The binder, a nanobody, covers a helical surface of its target, an ECF-subfamily RNA polymerase sigma-70 factor from Rikenellaceae, where hydrophobic side chains lie among charged ones.

Target sequence: MLADNELVERVAKGSDASFAILHNRYRKKVLGYICMFIRRQDVAEDIAQDVFVKAYRSLVEGAYHDSGKFVPWLMRIARNMVIDYYRKDLPISIEENSAIEVKLRGMSTDDSPEKAIIRKQQDRCLRMLVDELPKEQREVVILRYYIGLSFKEIADFTDVSVNTALGRMRYAIINLKKRANVLERF

Starting nanobody: EVQLQASGGGLVQAGGSLRLSCAASGRISSDDPMAWFRQAPGKEREFVTAIFSEIGFTSYTDSVKGRFTISRDNAKNTVYLEMNSLKPEDTAVYYCATQDRGGFLLLLVGVGDLYWGQGTQVTVSS

Predicted starting complex, target first:
């Protein structure tokens, strides 16, 4: 199997077949990442397509310069398009995308049918609470909980200090607990 | 596989103290939050306290604040509950709980399919 670097070089030289191989390798990962932040499946799929269009154009125009770092570069494009989506102040709906839980955390699915229904309802409730968090708190929760980044990686990914990422998580938990307590009447 | 073993329960007089412990094994790491719940006879299981050492977070239900202290020994992967100034209304089966990998949010809000340890009985006599 050709390494990503070799495929990227061939795309730069005009090989559309090499880009199809890169697309097949990484489409699910890119879509899975976008679905963590954008719950509308149709919107997430449109953004994923735009990520690969931009990646293709950048490769053929010679804008890719980090040999051996194709996946981090591709995911940066995905992140920037997710951020652009948030800048339009559109809400994220979580009830349209259940696939993220299976892809990123490897959560157990060996429950009984009755337990599976309860788990799905509880997951929907948690996602509604997370969706109502301020953007920075929601981002840290998604990156830590759904994607599984360390707080050091979250800090690097979001361009903040580790202490800031930790603080955002603390406030997210406080907000989630307050909202859950109002609903549960503890 | 996640396994939780709670111990340290017993019979004490009001005003007394107990220390519960909960040893975790399997896929539970020091980064995963741990919580204590309790269930009194004829009542629903209720949240008591939780600890998430990675972010320096602890939380207590109002009725135990100042009397109960949660702590964690990461080297032993064990969570402790120090219970002081015990009251008859603290009588319950105490359970330790955690969420499957990455599920700490459900643990904190008390909603979801949690991994539970065997309970340990705490009885506080008048």

Numbering runs sequentially along each chain, not by an antibody scheme. At the start, the binder's CDR2 loop lies against target Arg144, Phe151 and the stretch from Leu166 to Ile174, while CDR3 reaches Arg119, Gln122, Leu126, Tyr145, Met169 and Ile173. All structures and effects here come from computation rather than experiment. Every change is made to the binder, and each design is built on and compared with the running best.

## Design 1

Problem: What happens when CDR3 takes Leu106 to Arg, Leu108 to Phe and Val111 to Leu?

Solution: The trio is predicted to stabilize the complex and becomes the running best. Arg106 forms a salt bridge with target Asp123, where leucine had no steady partner. Phe108 keeps target Ile173 and adds Lys177, while Leu111 keeps target Gln122 and adds Leu126. The pose shifts, and binder Gly112 gains a backbone hydrogen bond to target Gln122. Longer reach may help, but the credit cannot be divided.

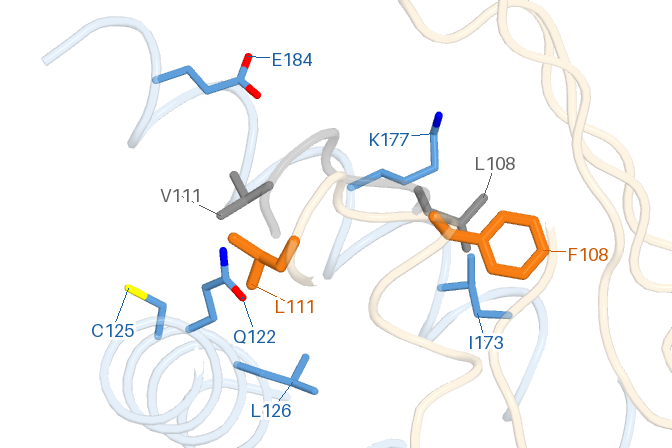
Leu108 to Phe and Val111 to Leu near target Gln122, Leu126, Ile173 and Lys177, with old side chains gray, new ones orange and target residues blue. The close-ups each come from a single predicted structure, whose polar contacts are dashed; only those that persist from model to model count as bonds in the text.

## Design 2

Problem: How does Phe108 to Gln fare in CDR3?

Solution: It is predicted to destabilize the complex greatly. The ring rested on target Ile173 and Lys177, and without it no reliable pose emerges. A polar amide is probably a poor cover for their hydrocarbon portions.

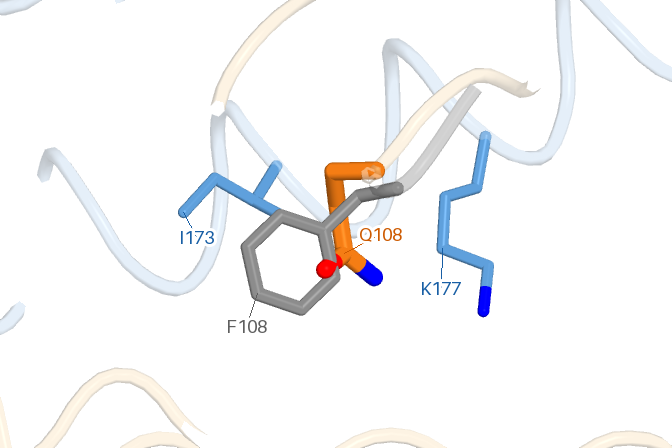
Phe108 to Gln beside target Ile173 and Lys177.

## Design 3

Problem: What follows from Glu54 to Ile in CDR2, with Gly102 to Asn and Phe104 to Leu in CDR3?

Solution: The predicted effect is destabilizing, and the pose becomes uncertain. Glu54 paired with target Arg144 and touched Phe151, Gly102 hydrogen-bonded through its backbone to target Tyr145, and Phe104 lay against target Arg144, Tyr145 and Met169. Losing either the charge or the ring could matter.

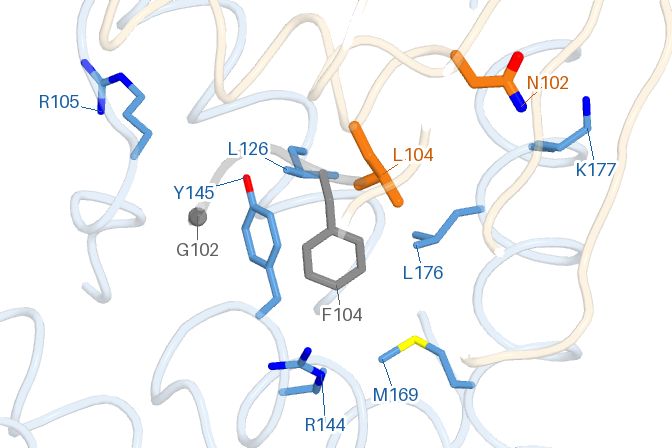
Phe104 to Leu and Gly102 to Asn near target Arg144, Tyr145 and Met169.

## Design 4

Problem: What does Asp100 to Gln do in CDR3?

Solution: Predicted stability is essentially unchanged, so the running best stands. Neither side chain touches the target consistently, which may explain why the charge is dispensable.

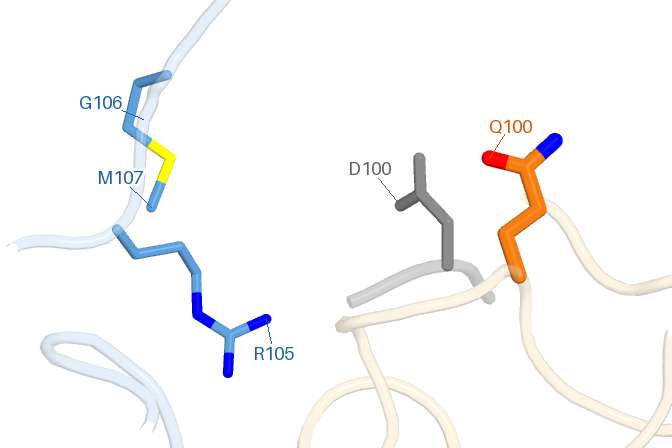
Asp100 to Gln with target Arg105, Gly106 and Met107.

## Design 5

Problem: What is the effect of Phe57 to His in CDR2?

Solution: Strong destabilization is predicted. Phe57 spread across target Arg170, Ile173 and Ile174, whereas the histidine design cannot be placed with confidence. Histidine is aromatic too, but likely too small and polar for the isoleucines.

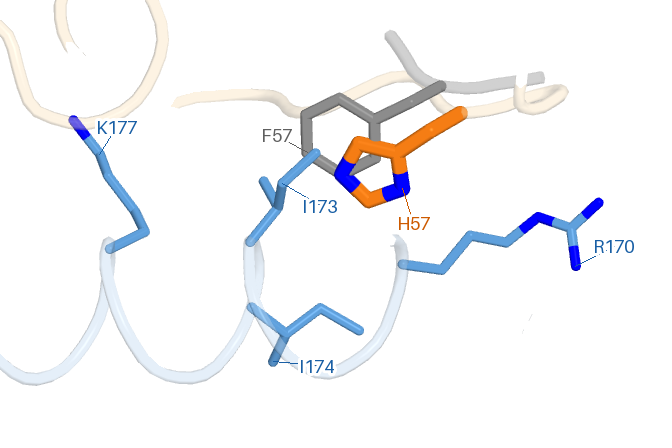
Phe57 to His beside target Arg170, Ile173 and Ile174.

## Design 6

Problem: How do Glu54 to Trp, Arg101 to Gln and Phe108 to Lys act together?

Solution: They are predicted to destabilize the complex severely, leaving no dependable pose. Arg101 had no steady contact, but the other changes remove the salt bridge to target Arg144 and the ring on target Ile173 and Lys177. Lys108 might also repel that target lysine.

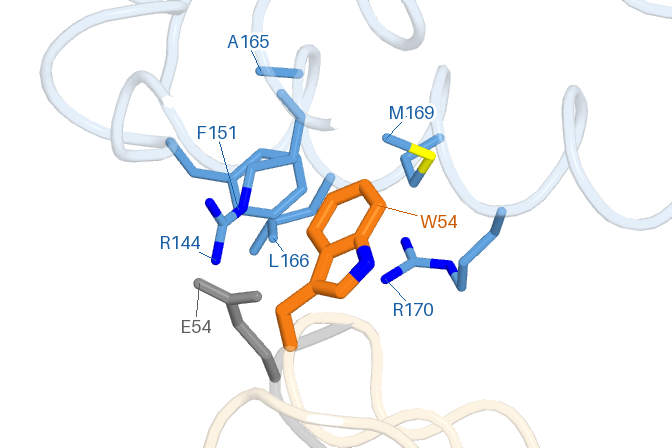
Glu54 to Trp near target Arg144 and Phe151.

## Design 7

Problem: What comes of Gly102 to Leu in CDR3?

Solution: This change is predicted to stabilize the complex and joins the running best. Glycine's backbone hydrogen bond to target Tyr145 gives way to leucine packing against target Leu126 and Tyr146, plausibly burying more hydrophobic surface. Binder Phe47, Arg101 and Arg106 gain contact with target Lys177, Tyr145 and Arg119, respectively. Meanwhile binder Phe104 leaves Tyr145, and Gly112 loses its bond to target Gln122.

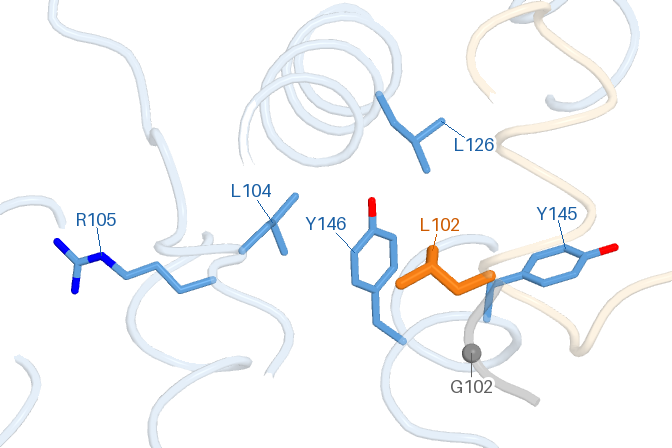
Gly102 to Leu near target Leu126, Tyr145 and Tyr146.

## Design 8

Problem: What results from Gly56 to Tyr, Phe108 to Asp and Val109 to Trp?

Solution: The prediction is a much less stable complex with an unresolved pose. Gly56 only grazed target Arg170, and Val109 nestled against target Leu129, Leu176 and Ala180, so large rings might crowd either site. Asp108 also gives up the ring on target Ile173 and Lys177. No single cause is isolated.

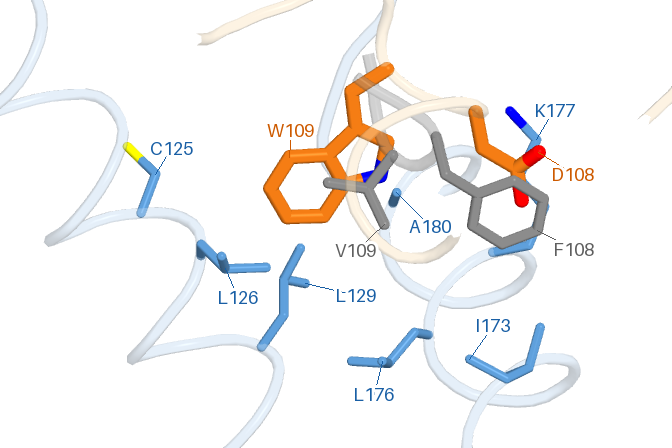
Val109 to Trp and Phe108 to Asp near target Leu129, Ile173, Leu176, Lys177 and Ala180.

## Design 9

Problem: How does Pro33 to Ala in CDR1 combine with Leu102 to Ile and Arg106 to Gly in CDR3?

Solution: Together they are predicted to destabilize the complex sharply. Ala33 loses proline's faint touch on target Tyr145, Ile102 keeps target Tyr146 but trades Leu126 for Tyr145, and Gly106 abandons target Asp123 and Arg119. Contacts also reshuffle around Tyr145, which binder Phe52 and Phe104 gain while Arg101 and Leu105 lose it. This design alone cannot assign the blame.

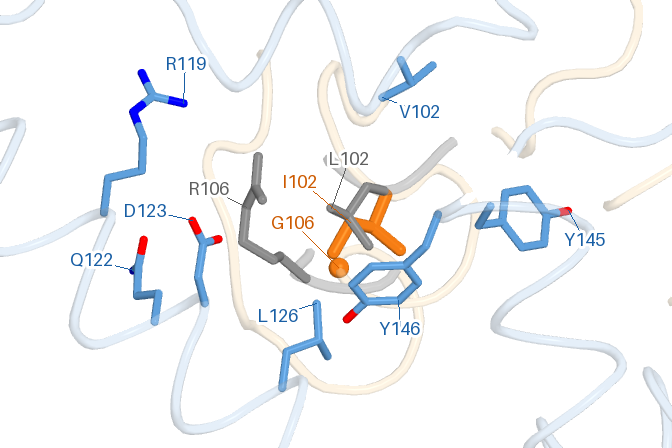
Leu102 to Ile and Arg106 to Gly near target Asp123, Leu126 and Tyr146.

## Design 10

Problem: What does Arg106 to Gly do alone?

Solution: It suffices for a large predicted destabilization. Arginine bridged to target Asp123 and leaned on Arg119 despite their like charges, and glycine does neither. Binder Asp113 gains a salt bridge to target Arg119, and Ser59 a hydrogen bond to target Lys177, but binder Phe47 and the Phe108 backbone let go of that lysine. The Asp123 pairing probably matters, although glycine may also loosen the loop.

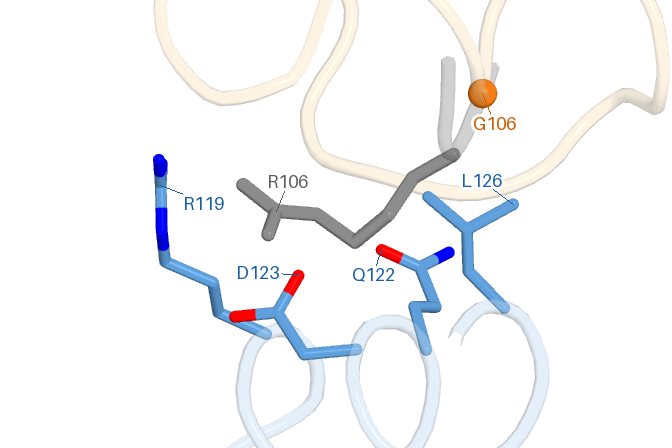
Arg106 to Gly near target Arg119 and Asp123.

## Design 11

Problem: How does the complex respond to Ser53 to Pro in CDR2?

Solution: Stabilization is predicted, and Pro53 enters the running best. Contacts do not explain this, since neither residue holds onto the target. Proline restricts the backbone and may steady the loop for its neighbors.

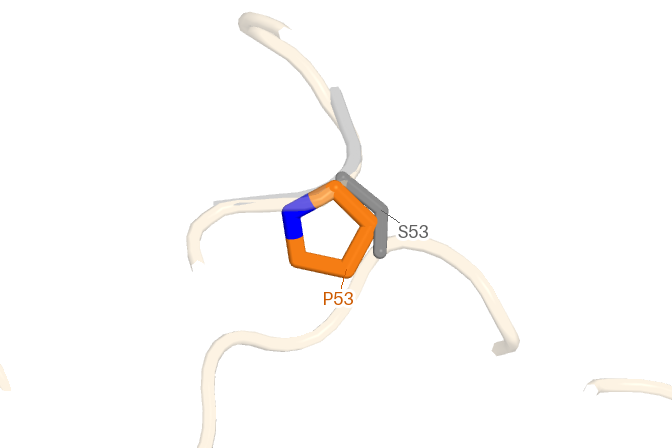
Ser53 to Pro, with no target residue close enough to be drawn.

## Design 12

Problem: What is the outcome of Ile55 to Val in CDR2?

Solution: The change is predicted to destabilize the complex. Both residues pack against target Phe151, Leu166, Met169 and Arg170 and make a backbone hydrogen bond to Arg170. The partners alone offer no explanation, but valine, one carbon smaller, may fill the space less fully.

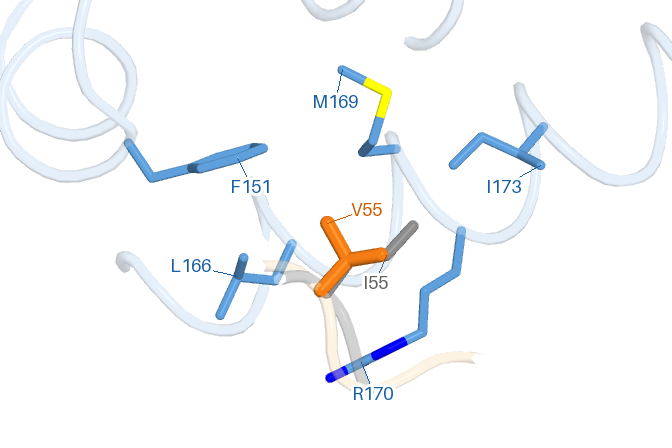
Ile55 to Val among target Phe151, Leu166, Met169 and Arg170.

## Design 13

Problem: And what of Ile55 to Met?

Solution: Here the predicted destabilization is large, and no trustworthy pose remains. Methionine is hydrophobic, but long, flexible and unbranched. Taken with valine, this suggests that the pocket formed by target Phe151, Leu166, Met169 and Arg170 favors isoleucine's particular size and shape.

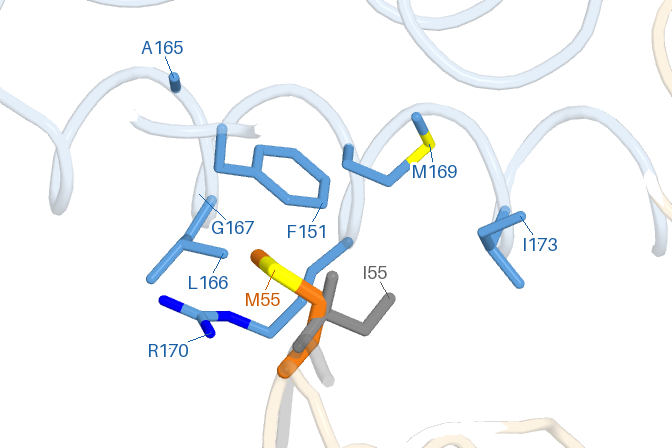
Ile55 to Met among target Phe151, Leu166, Met169 and Arg170.

## Design 14

Problem: What do Glu54 to Phe, Phe57 to Leu and Val109 to Pro do jointly?

Solution: The complex is predicted to be strongly destabilized, with its pose in doubt. The changes remove the charge facing target Arg144 and the ring over target Ile173 and Ile174, and constrain the backbone beside target Leu129, Leu176 and Ala180. Any of these could contribute.

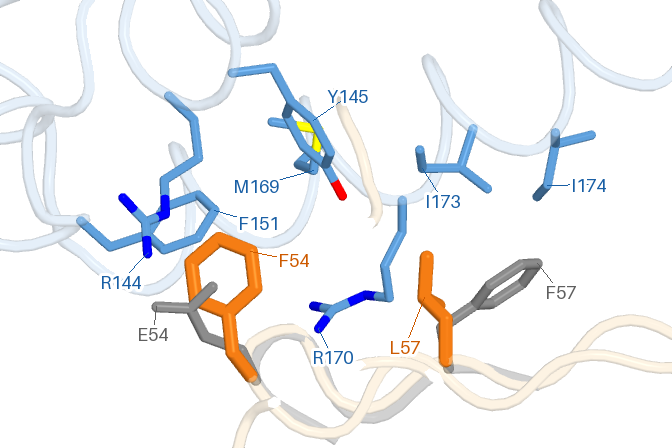
Phe57 to Leu and Glu54 to Phe near target Arg144, Phe151, Ile173 and Ile174.

## Design 15

Problem: How does Phe108 to Gln fare now that Pro53 and Leu102 are present?

Solution: Again it is predicted to destabilize the complex greatly, and no pose is convincing. Phe108 covered target Ile173 and Lys177 and made a backbone hydrogen bond to the lysine. Glutamine could in principle make that bond too, so the ring is the likelier requirement.

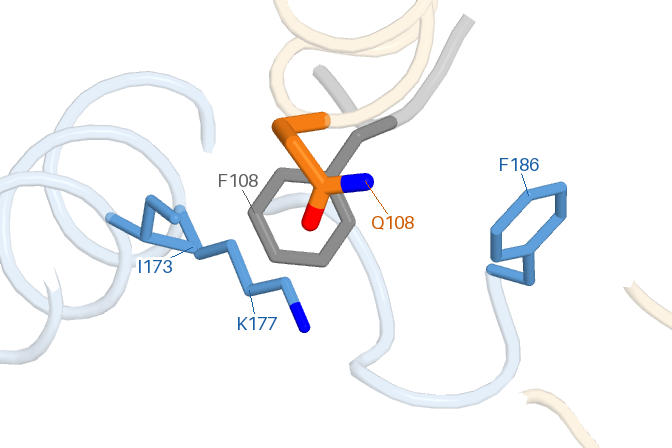
Phe108 to Gln with target Ile173, Lys177 and Phe186.

## Design 16

Problem: What happens with Leu105 to Asn in CDR3?

Solution: Marked destabilization is predicted, with no reliable placement of the binder. Leucine sat among target Leu126, Tyr145 and Leu176. Asparagine is similar in size, so the probable cost is burying a polar amide among hydrophobic neighbors.

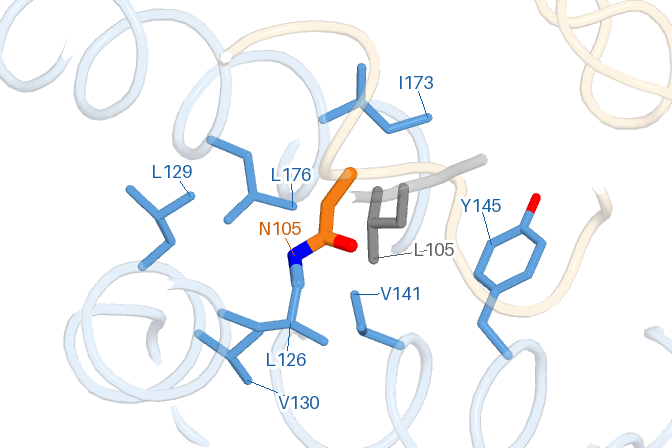
Leu105 to Asn among target Leu126, Tyr145 and Leu176.

## Design 17

Problem: What does Leu102 to Lys do in CDR3?

Solution: It is predicted to destabilize the complex. Packing on target Leu126 and Tyr146 is replaced by a backbone hydrogen bond to Tyr145, as glycine had. Binder Phe104 returns to target Arg144, Tyr145 and Met169, but Phe47, Arg101 and Phe108 each lose an interaction. This site appears to value hydrophobic packing above that bond.

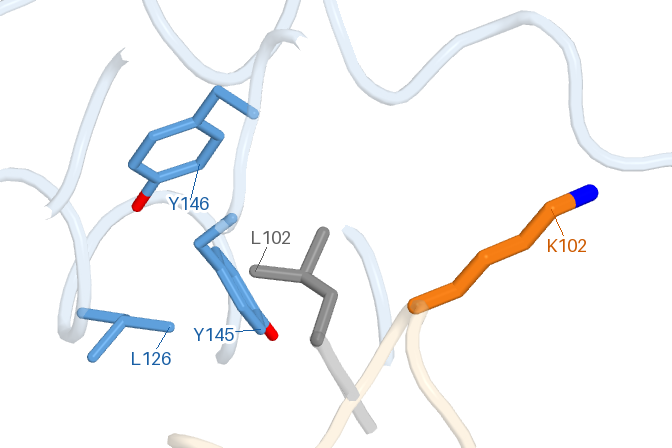
Leu102 to Lys near target Leu126, Tyr145 and Tyr146.

## What the predictions favor

The best overall is design 11, carrying Ser53 to Pro, Gly102 to Leu, Leu106 to Arg, Leu108 to Phe and Val111 to Leu. It is predicted to form a far more stable complex than the starting nanobody, with moderate confidence in the modelled interface.

Final nanobody: EVQLQASGGGLVQAGGSLRLSCAASGRISSDDPMAWFRQAPGKEREFVTAIFPEIGFTSYTDSVKGRFTISRDNAKNTVYLEMNSLKPEDTAVYYCATQDRLGFLRLFVGLGDLYWGQGTQVTVSS

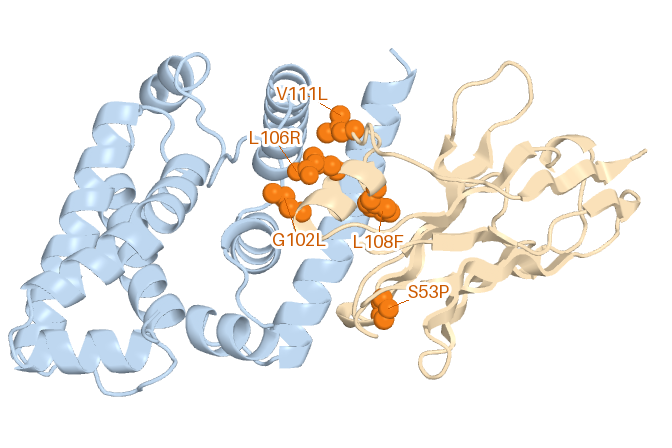
The final complex, with the target pale blue, the binder pale orange and side chains that differ from the start as orange spheres.

The predictions favor well-fitted hydrophobic side chains on both loops. In CDR2, these are Ile55 in the pocket by target Phe151 and Met169, and Phe57 over target Ile173 and Ile174, with Pro53 possibly bracing them. In CDR3, they are Leu102 and Leu105 around target Leu126, Tyr145 and Tyr146, and Phe108 on target Ile173 and Lys177. Binder Arg106 supplies a positive charge for target Asp123.

Binder Glu54 opposite target Arg144, Val109 by target Leu129 and Leu176, and Leu111 by target Gln122 and Leu126 also look worth keeping, though none was changed alone. The predictions argue against polar replacements at binder positions 57, 102, 105 and 108, against shortening or reshaping Ile55, and against reducing Arg106 to glycine.